Engineer: This site mixes oily side chains with acidic loops, so a binder has to cover the former while accommodating charges that prefer water. The target is a DUF2249 domain-containing protein from an unclassified Methanimicrococcus.

Target sequence: MTEQKIFVELDQNGIKSNFEIDLSKLKTAGDILKELKINEETALLFFKEKPIPFDEKMEKIIEETGIENIHDGDFRILKVIFDE

Starting minibinder: SLKRKKLKKKILKELKKIRENFIKKNGEDKLVDEYFKKLIYIVRNVSSFKSIYIFAKAFAEKFPQLSEETKKELEKILEKLEKEAKIEEALSQ

Modelled complex:
């Protein structure tokens, strides 16, 4: 069975990167941050330009949106890098 | 520096009041409250005013749950943060 994947855009102080994550590894939206080893205290998570809480269930997001309507960059992390 | 500490203390006081005013007029909103707490944490703990400004700007601009009144209040904080970020950038020259 082919595993479903999502693509997540990471924005660190204006520098953008993209990551692929297996949907099977994600129970909550906050798990996206855990997979990317990002500190939840200094990050915002967006879905389709709207902020979402980290405890939001991924299943709910998928069911409400439909997997076919989820595109690259729909999940976006804005991270503040602690300096020095 | 003492100037930086005083500015952060002032901004933190203003952020807490903005949060209280939002709750008074709009009721509690879990998502908005979570990100107010994150912004307060970032102001307290992050040394780079540029980084603080970027986070605060994203909060003010990307949260449709925020009233226009709340966004206007946050704009005043953004102006202070942007000014300090520009000073900081100039000094790191």
């Amino acid at each position: 069975m082919t595993e479903q994947k999502i693509f997540v855009e990471l924005d660190q102080n204006g520098i953008k990167s993209n990551f692929e994550i297996d949907l099977s590894k994600l129970k909550t939206a906050g798990d996206i941050l855990k997979e990317l080893k990002i500190n939840e205290e200094t990050a915002l998570l967006f879905f389709k330009e709207k902020p979402i809480p980290f405890d939001e269930k991924m299943e709910k997001i998928i069911e409400e949106t439909g997997i076919e309507n989820i595109h690259d960059g729909d999940f976006r992390i804005l991270k503040v890098i602690f300096d020095e | 520096s003492l100037k930086r500490k005083k500015l952060k203390k002032k901004i933190l006081k203003e952020l807490k009041k903005i949060r209280e005013n939002f709750i008074k007029k709009n009721g509690e909103d879990k998502l908005v409250d979570e990100y107010f707490k994150k912004l307060i944490y970032i102001v307290r703990n992050v040394s780079s005013f540029k980084s603080i400004y970027i986070f605060a700007k994203a909060f003010a601009e990307k949260f449709p749950q925020l009233s226009e009144e709340t966004k206007k209040e946050l704009e005043k904080i953004l102006e202070k943060l942007e000014k300090e970020a520009k000073i900081e950038e100039a000094l790191s020259q």

Analyst: All structures here are computed rather than measured, as is every verdict on whether a swap strengthens, weakens or preserves binding.

Engineer: Would Y to T at position 35 make the binder hold the target any differently?

Analyst: Yes, it is predicted to bind far more strongly. The helix 2 tyrosine lies against target L44 and hydrogen-bonds to the backbone of target L45 and I52, whereas threonine only grazes L44. Binder F63 and P64 gain contacts with target F46 and P51, respectively, so removing bulk may improve the fit, although binder K38 and Y41 lose some contacts. This variant becomes the parent, the design that further swaps build on.

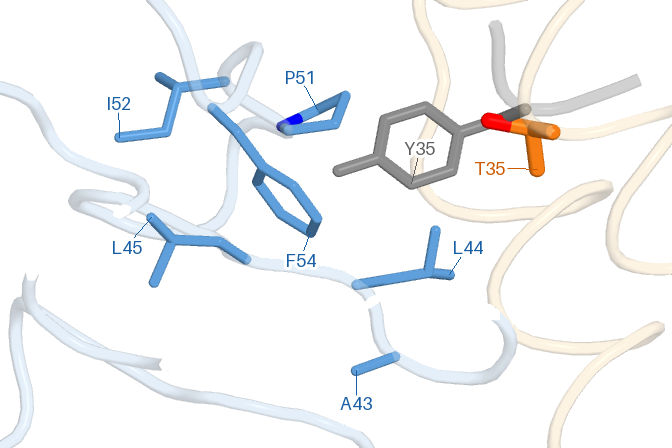
Y to T at position 35, with the old side chain gray, the new one orange, and target residues including L44, L45 and I52 blue. Here and below, any dashes link polar atoms that lie close in one sampled model; the text follows the consensus of the predictions, so the two can differ.

Engineer: Suppose we introduce K to E at position 72. What happens?

Analyst: Predicted binding changes little, and the parent stays. Neither side chain keeps contact with the target from helix 4, which probably explains why reversing the charge is tolerated.

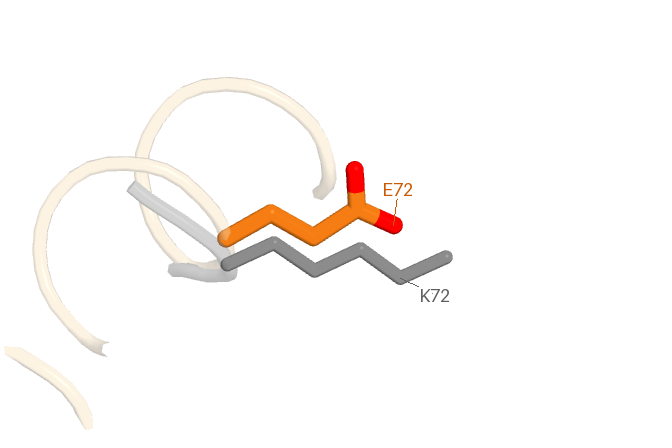
K to E at position 72, with no target residue close enough to draw.

Engineer: I only have budget for improvements. Does L to M at position 31, with S to H at 47 and F to E at 63, qualify?

Analyst: It doesn't; predicted binding drops sharply, with no reliable bound arrangement. In the parent, L31 covers target P51, I52 and P53, S47 hydrogen-bonds to target D83, and F63 covers target L44, F46 and P51. Burying glutamate there could be costly, but the swaps aren't separated.

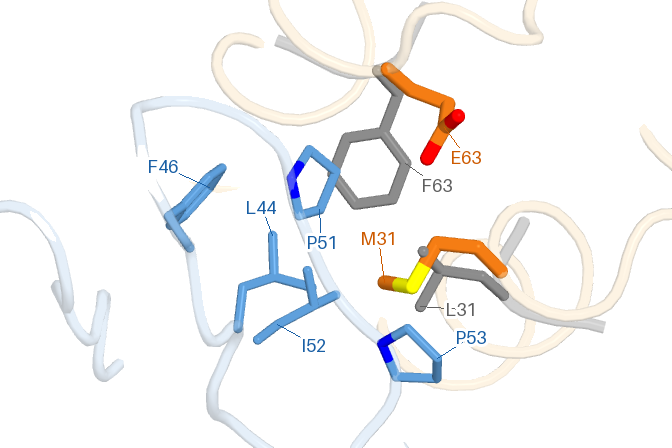
L to M at position 31 and F to E at 63, near target L44, F46, P51 and P53.

Engineer: Does K to H at position 30, with F to L at 55 and K to R at 62, damage the interface?

Analyst: Yes, binding is expected to suffer badly, and the binder's placement becomes uncertain. The parent's K30 and K62 form salt bridges with target D55 and E49, respectively, while its F55 rests on target L44 and V80. Disturbing any of these might be responsible.

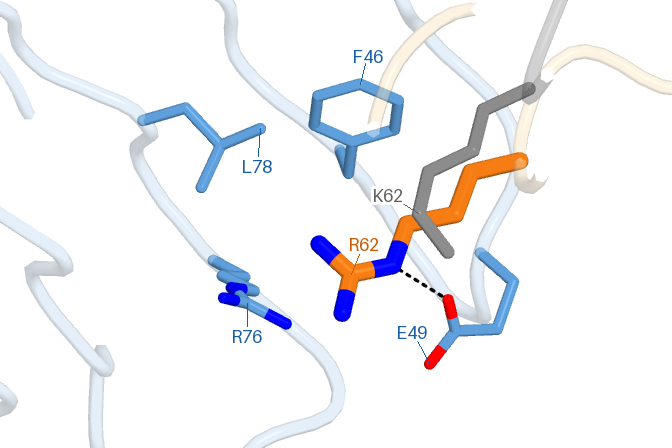
K to R at position 62, near target F46, E49 and R76.

Engineer: Would F to I at position 63 alone change binding?

Analyst: Yes, it is predicted to be far weaker, with no dependable complex. Isoleucine is hydrophobic too, so the patch around target L44 and P51 seems to need the ring's reach or flat shape.

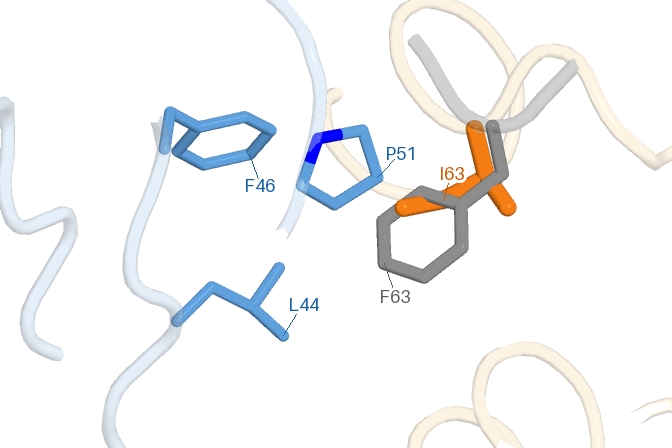
F to I at position 63, near target L44, F46 and P51.

Engineer: Suppose we swap L to F at position 31. What follows?

Analyst: Predicted binding improves, making this the parent. Both residues touch target P51, I52 and P53, but an aromatic face may fit the proline rings better. The gain comes despite binder I54 leaving target N13 and binder F63 leaving target F46.

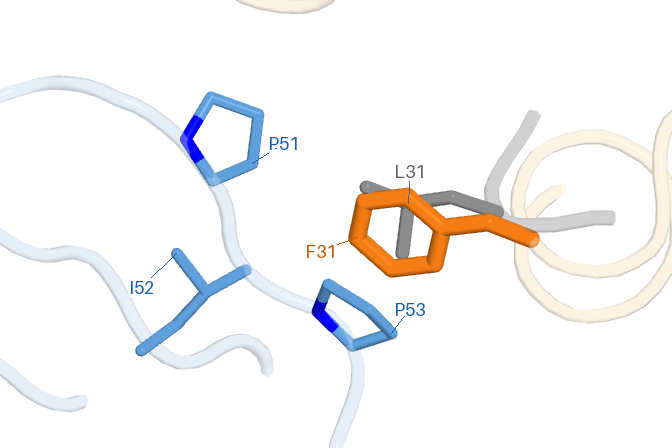
L to F at position 31, near target P51, I52 and P53.

Engineer: Does K to N at position 38, with I to V at 42 and K to I at 62, earn a place in my budget?

Analyst: No, computed binding falls steeply, and the new contacts can't be trusted. The parent's K38 hydrogen-bonds to the backbone of target E40 and A43, and its I42 sits against target T42 and V80. Shorter side chains may not reach, and isoleucine at 62 cannot form a salt bridge with target E49. Their separate costs are unknown.

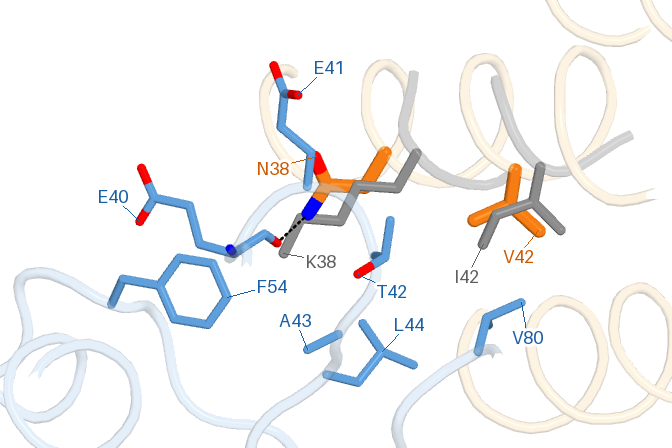
K to N at position 38 and I to V at 42, near target E40, T42, A43 and V80.

Engineer: Can you tell me whether I to R at position 42 harms the interface?

Analyst: Yes, modelled binding suffers greatly. Arginine trades packing against target T42 and V80 for hydrogen bonds to their backbone, while binder Y41 and V46 lose packing nearby. The polar bonds apparently can't repay the lost nonpolar fit.

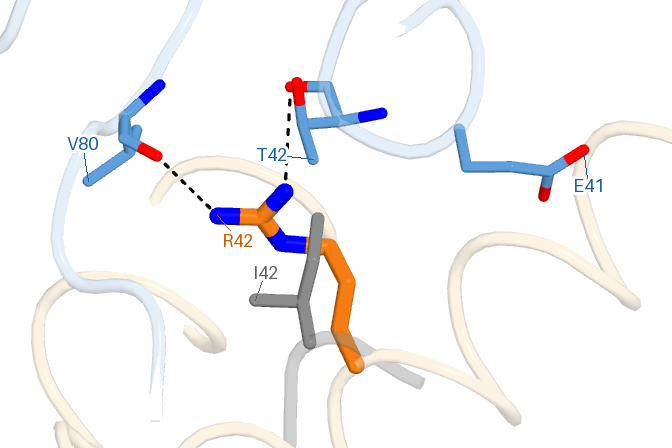
I to R at position 42, near target E41, T42 and V80.

Engineer: Would S to Y at position 47 make any difference?

Analyst: Essentially none is predicted, so the parent stays. The loop serine hydrogen-bonds to target D83, while tyrosine leans on that residue and bonds through its own backbone, apparently an even trade.

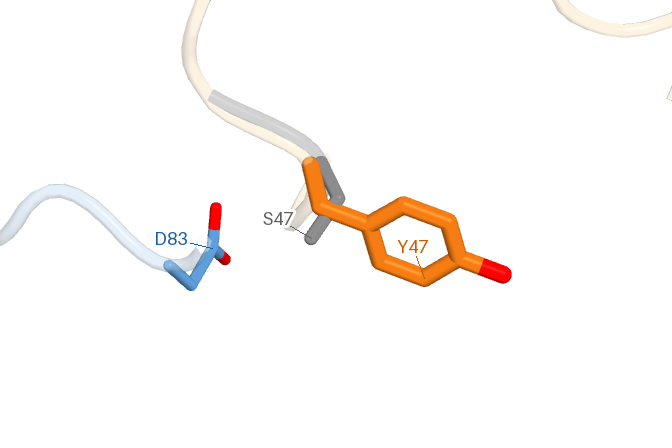
S to Y at position 47, near target D83.

Engineer: Suppose we combine F to W at position 31 with S to E at 51. How does binding respond?

Analyst: It is predicted to weaken greatly. Tryptophan keeps phenylalanine's partners, but binder K30 loses its salt bridge to target D55. Glutamate replaces serine's hydrogen bond to target N13 with packing against target N13 and I81 and a bond to the latter's backbone. Either the bulkier ring or added negative charge near an acidic loop could be at fault.

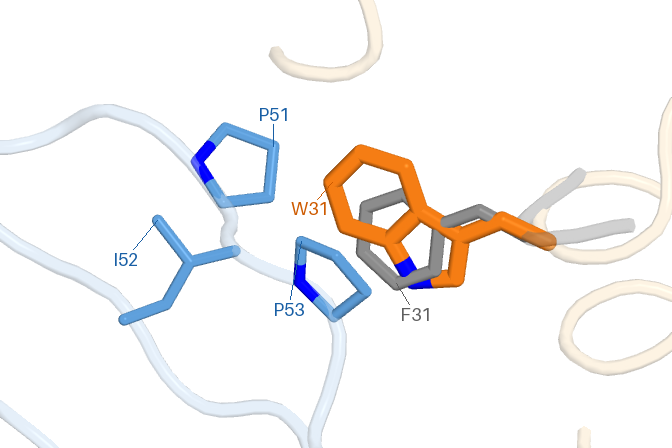
F to W at position 31, near target P51, I52 and P53.

Engineer: Does F to Y at position 55, with A to V at 58 and K to A at 62, qualify as an improvement?

Analyst: It doesn't; predicted binding is much lower. Along helix 3, tyrosine still meets target L44 and V80, and valine sits more fully against target F46 and L78. Alanine gives up the salt bridge to target E49 and most contact with F46. That loss, a buried tyrosine hydroxyl or crowding by valine might each contribute.

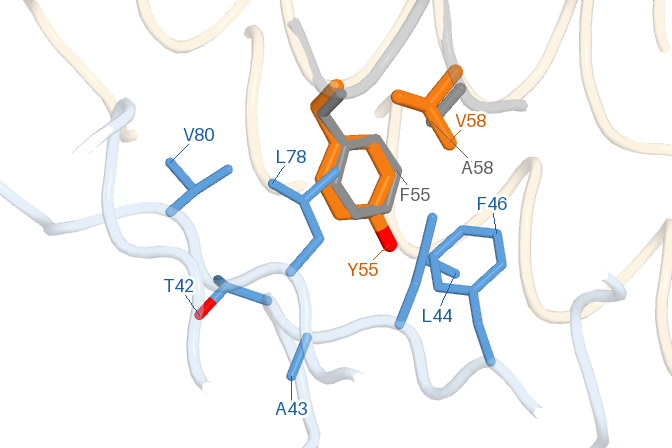
F to Y at position 55 and A to V at 58, near target L44, F46, L78 and V80.

Engineer: Does V to A at position 46, with S to P at 51, damage the interface?

Analyst: No, binding is expected to benefit, and this becomes the parent. Alanine keeps target F82 but releases target V80, which proline now covers in place of serine's bond to target N13. Binder I42 gains target F82, binder I54 regains N13, and binder S47 moves its hydrogen bond from target D83 to the F82 backbone. The swaps may be complementary, though neither can be credited alone.

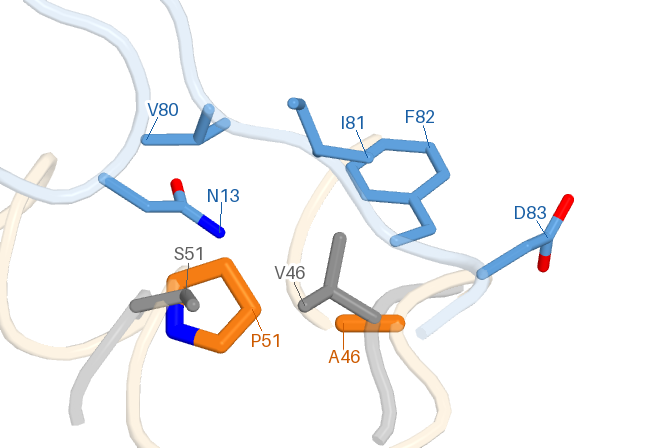
V to A at position 46 and S to P at 51, near target N13, V80 and F82.

Engineer: Would K to R at position 3, S to K at 47 and I to A at 54 alter binding?

Analyst: Yes, it is predicted to strengthen, and all three carry forward. Position 3 has no lasting target contact either way. Lysine exchanges serine's bond to target F82 for packing along target D83 and E84, where positive charge plausibly helps. Alanine withdraws from target N13 and V80 and only brushes target L78, while binder P51 picks up N13. Which swap matters most is unresolved.

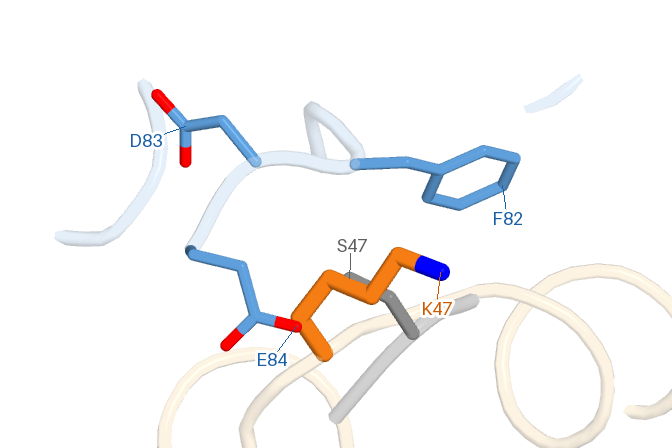
S to K at position 47, near target F82, D83 and E84.

Engineer: Suppose we introduce F to L at position 31, A to V at 46 and F to L at 63. What then?

Analyst: Computed binding weakens drastically, leaving no credible placement. Positions 31 and 46 revert to residues that earlier parents tolerate, which casts suspicion on losing the ring over target L44 and P51, though the reversions may cost something too.

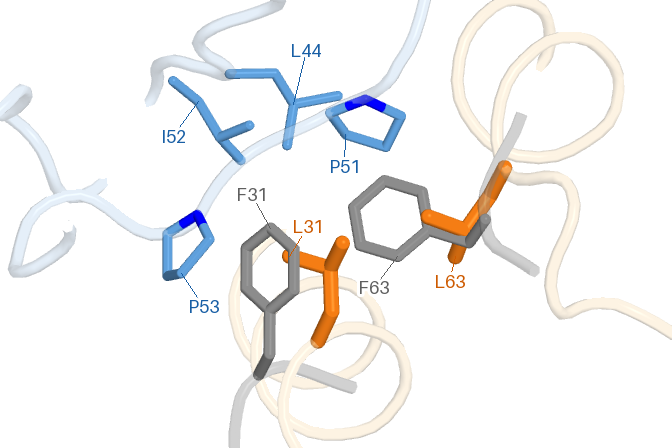
F to L at positions 31 and 63, near target L44, P51, I52 and P53.

Engineer: Is I to L at position 42 worth my budget?

Analyst: No, predicted binding goes far down. Leucine touches the same target residues, T42, V80 and F82, and only binder P51's contact with target N13 disappears. The contacts don't explain so large a drop; isoleucine's branching may matter.

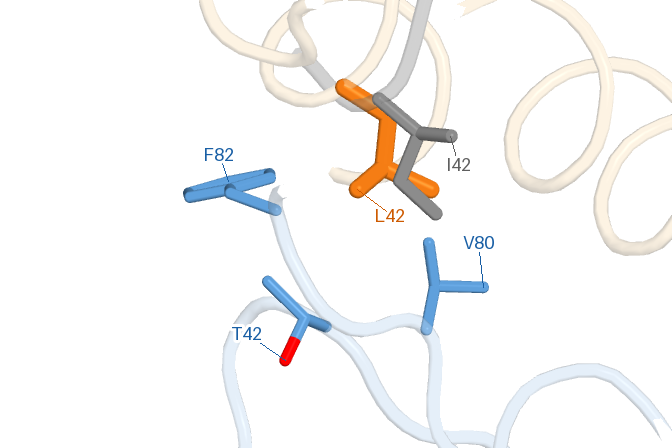
I to L at position 42, near target T42, V80 and F82.

Engineer: Would K to R at position 38, with I to M at 42 and F to L at 63, hurt the interface?

Analyst: Yes, binding is expected to suffer severely, and no convincing complex emerges. The swaps replace a lysine that bonds to the target backbone and reshape two side chains already sensitive to single swaps, so several causes are plausible.

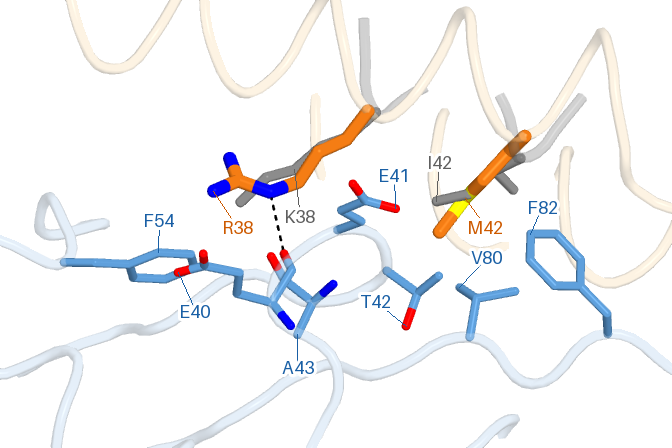
K to R at position 38 and I to M at 42, near target E40, T42, A43 and V80.

Engineer: Which design comes out best overall?

Analyst: The current parent, predicted to bind far better than the start, with a confidently modelled interface. It carries R3, F31, T35, A46, K47, P51 and A54.

Its sequence: SLRRKKLKKKILKELKKIRENFIKKNGEDKFVDETFKKLIYIVRNAKSFKPIYAFAKAFAEKFPQLSEETKKELEKILEKLEKEAKIEEALSQ

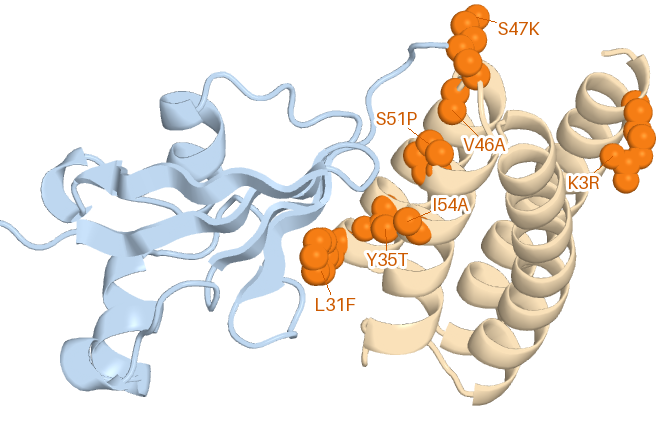
The final complex, with the target pale blue, the binder pale orange, and side chains that differ from the start as orange spheres.

Engineer: So what does this target want from a binder?

Analyst: The predictions favor phenylalanine at binder position 31 over target P51 to P53, phenylalanine at 63 over target L44 and P51, isoleucine at 42 against target T42, V80 and F82, and the smaller threonine rather than tyrosine at 35.

On the less direct evidence of combined swaps, they favor binder F55 on target L44 and V80, and compact binder A46 and P51 beside target F82 and V80. They also favor lysines at 38, 47 and 62, facing the target's E40 backbone, acidic tail and E49, respectively.

They argue against arginine or leucine at 42 and against giving up the ring at 63. At those positions, even a similar hydrophobic side chain is predicted to bind far more weakly.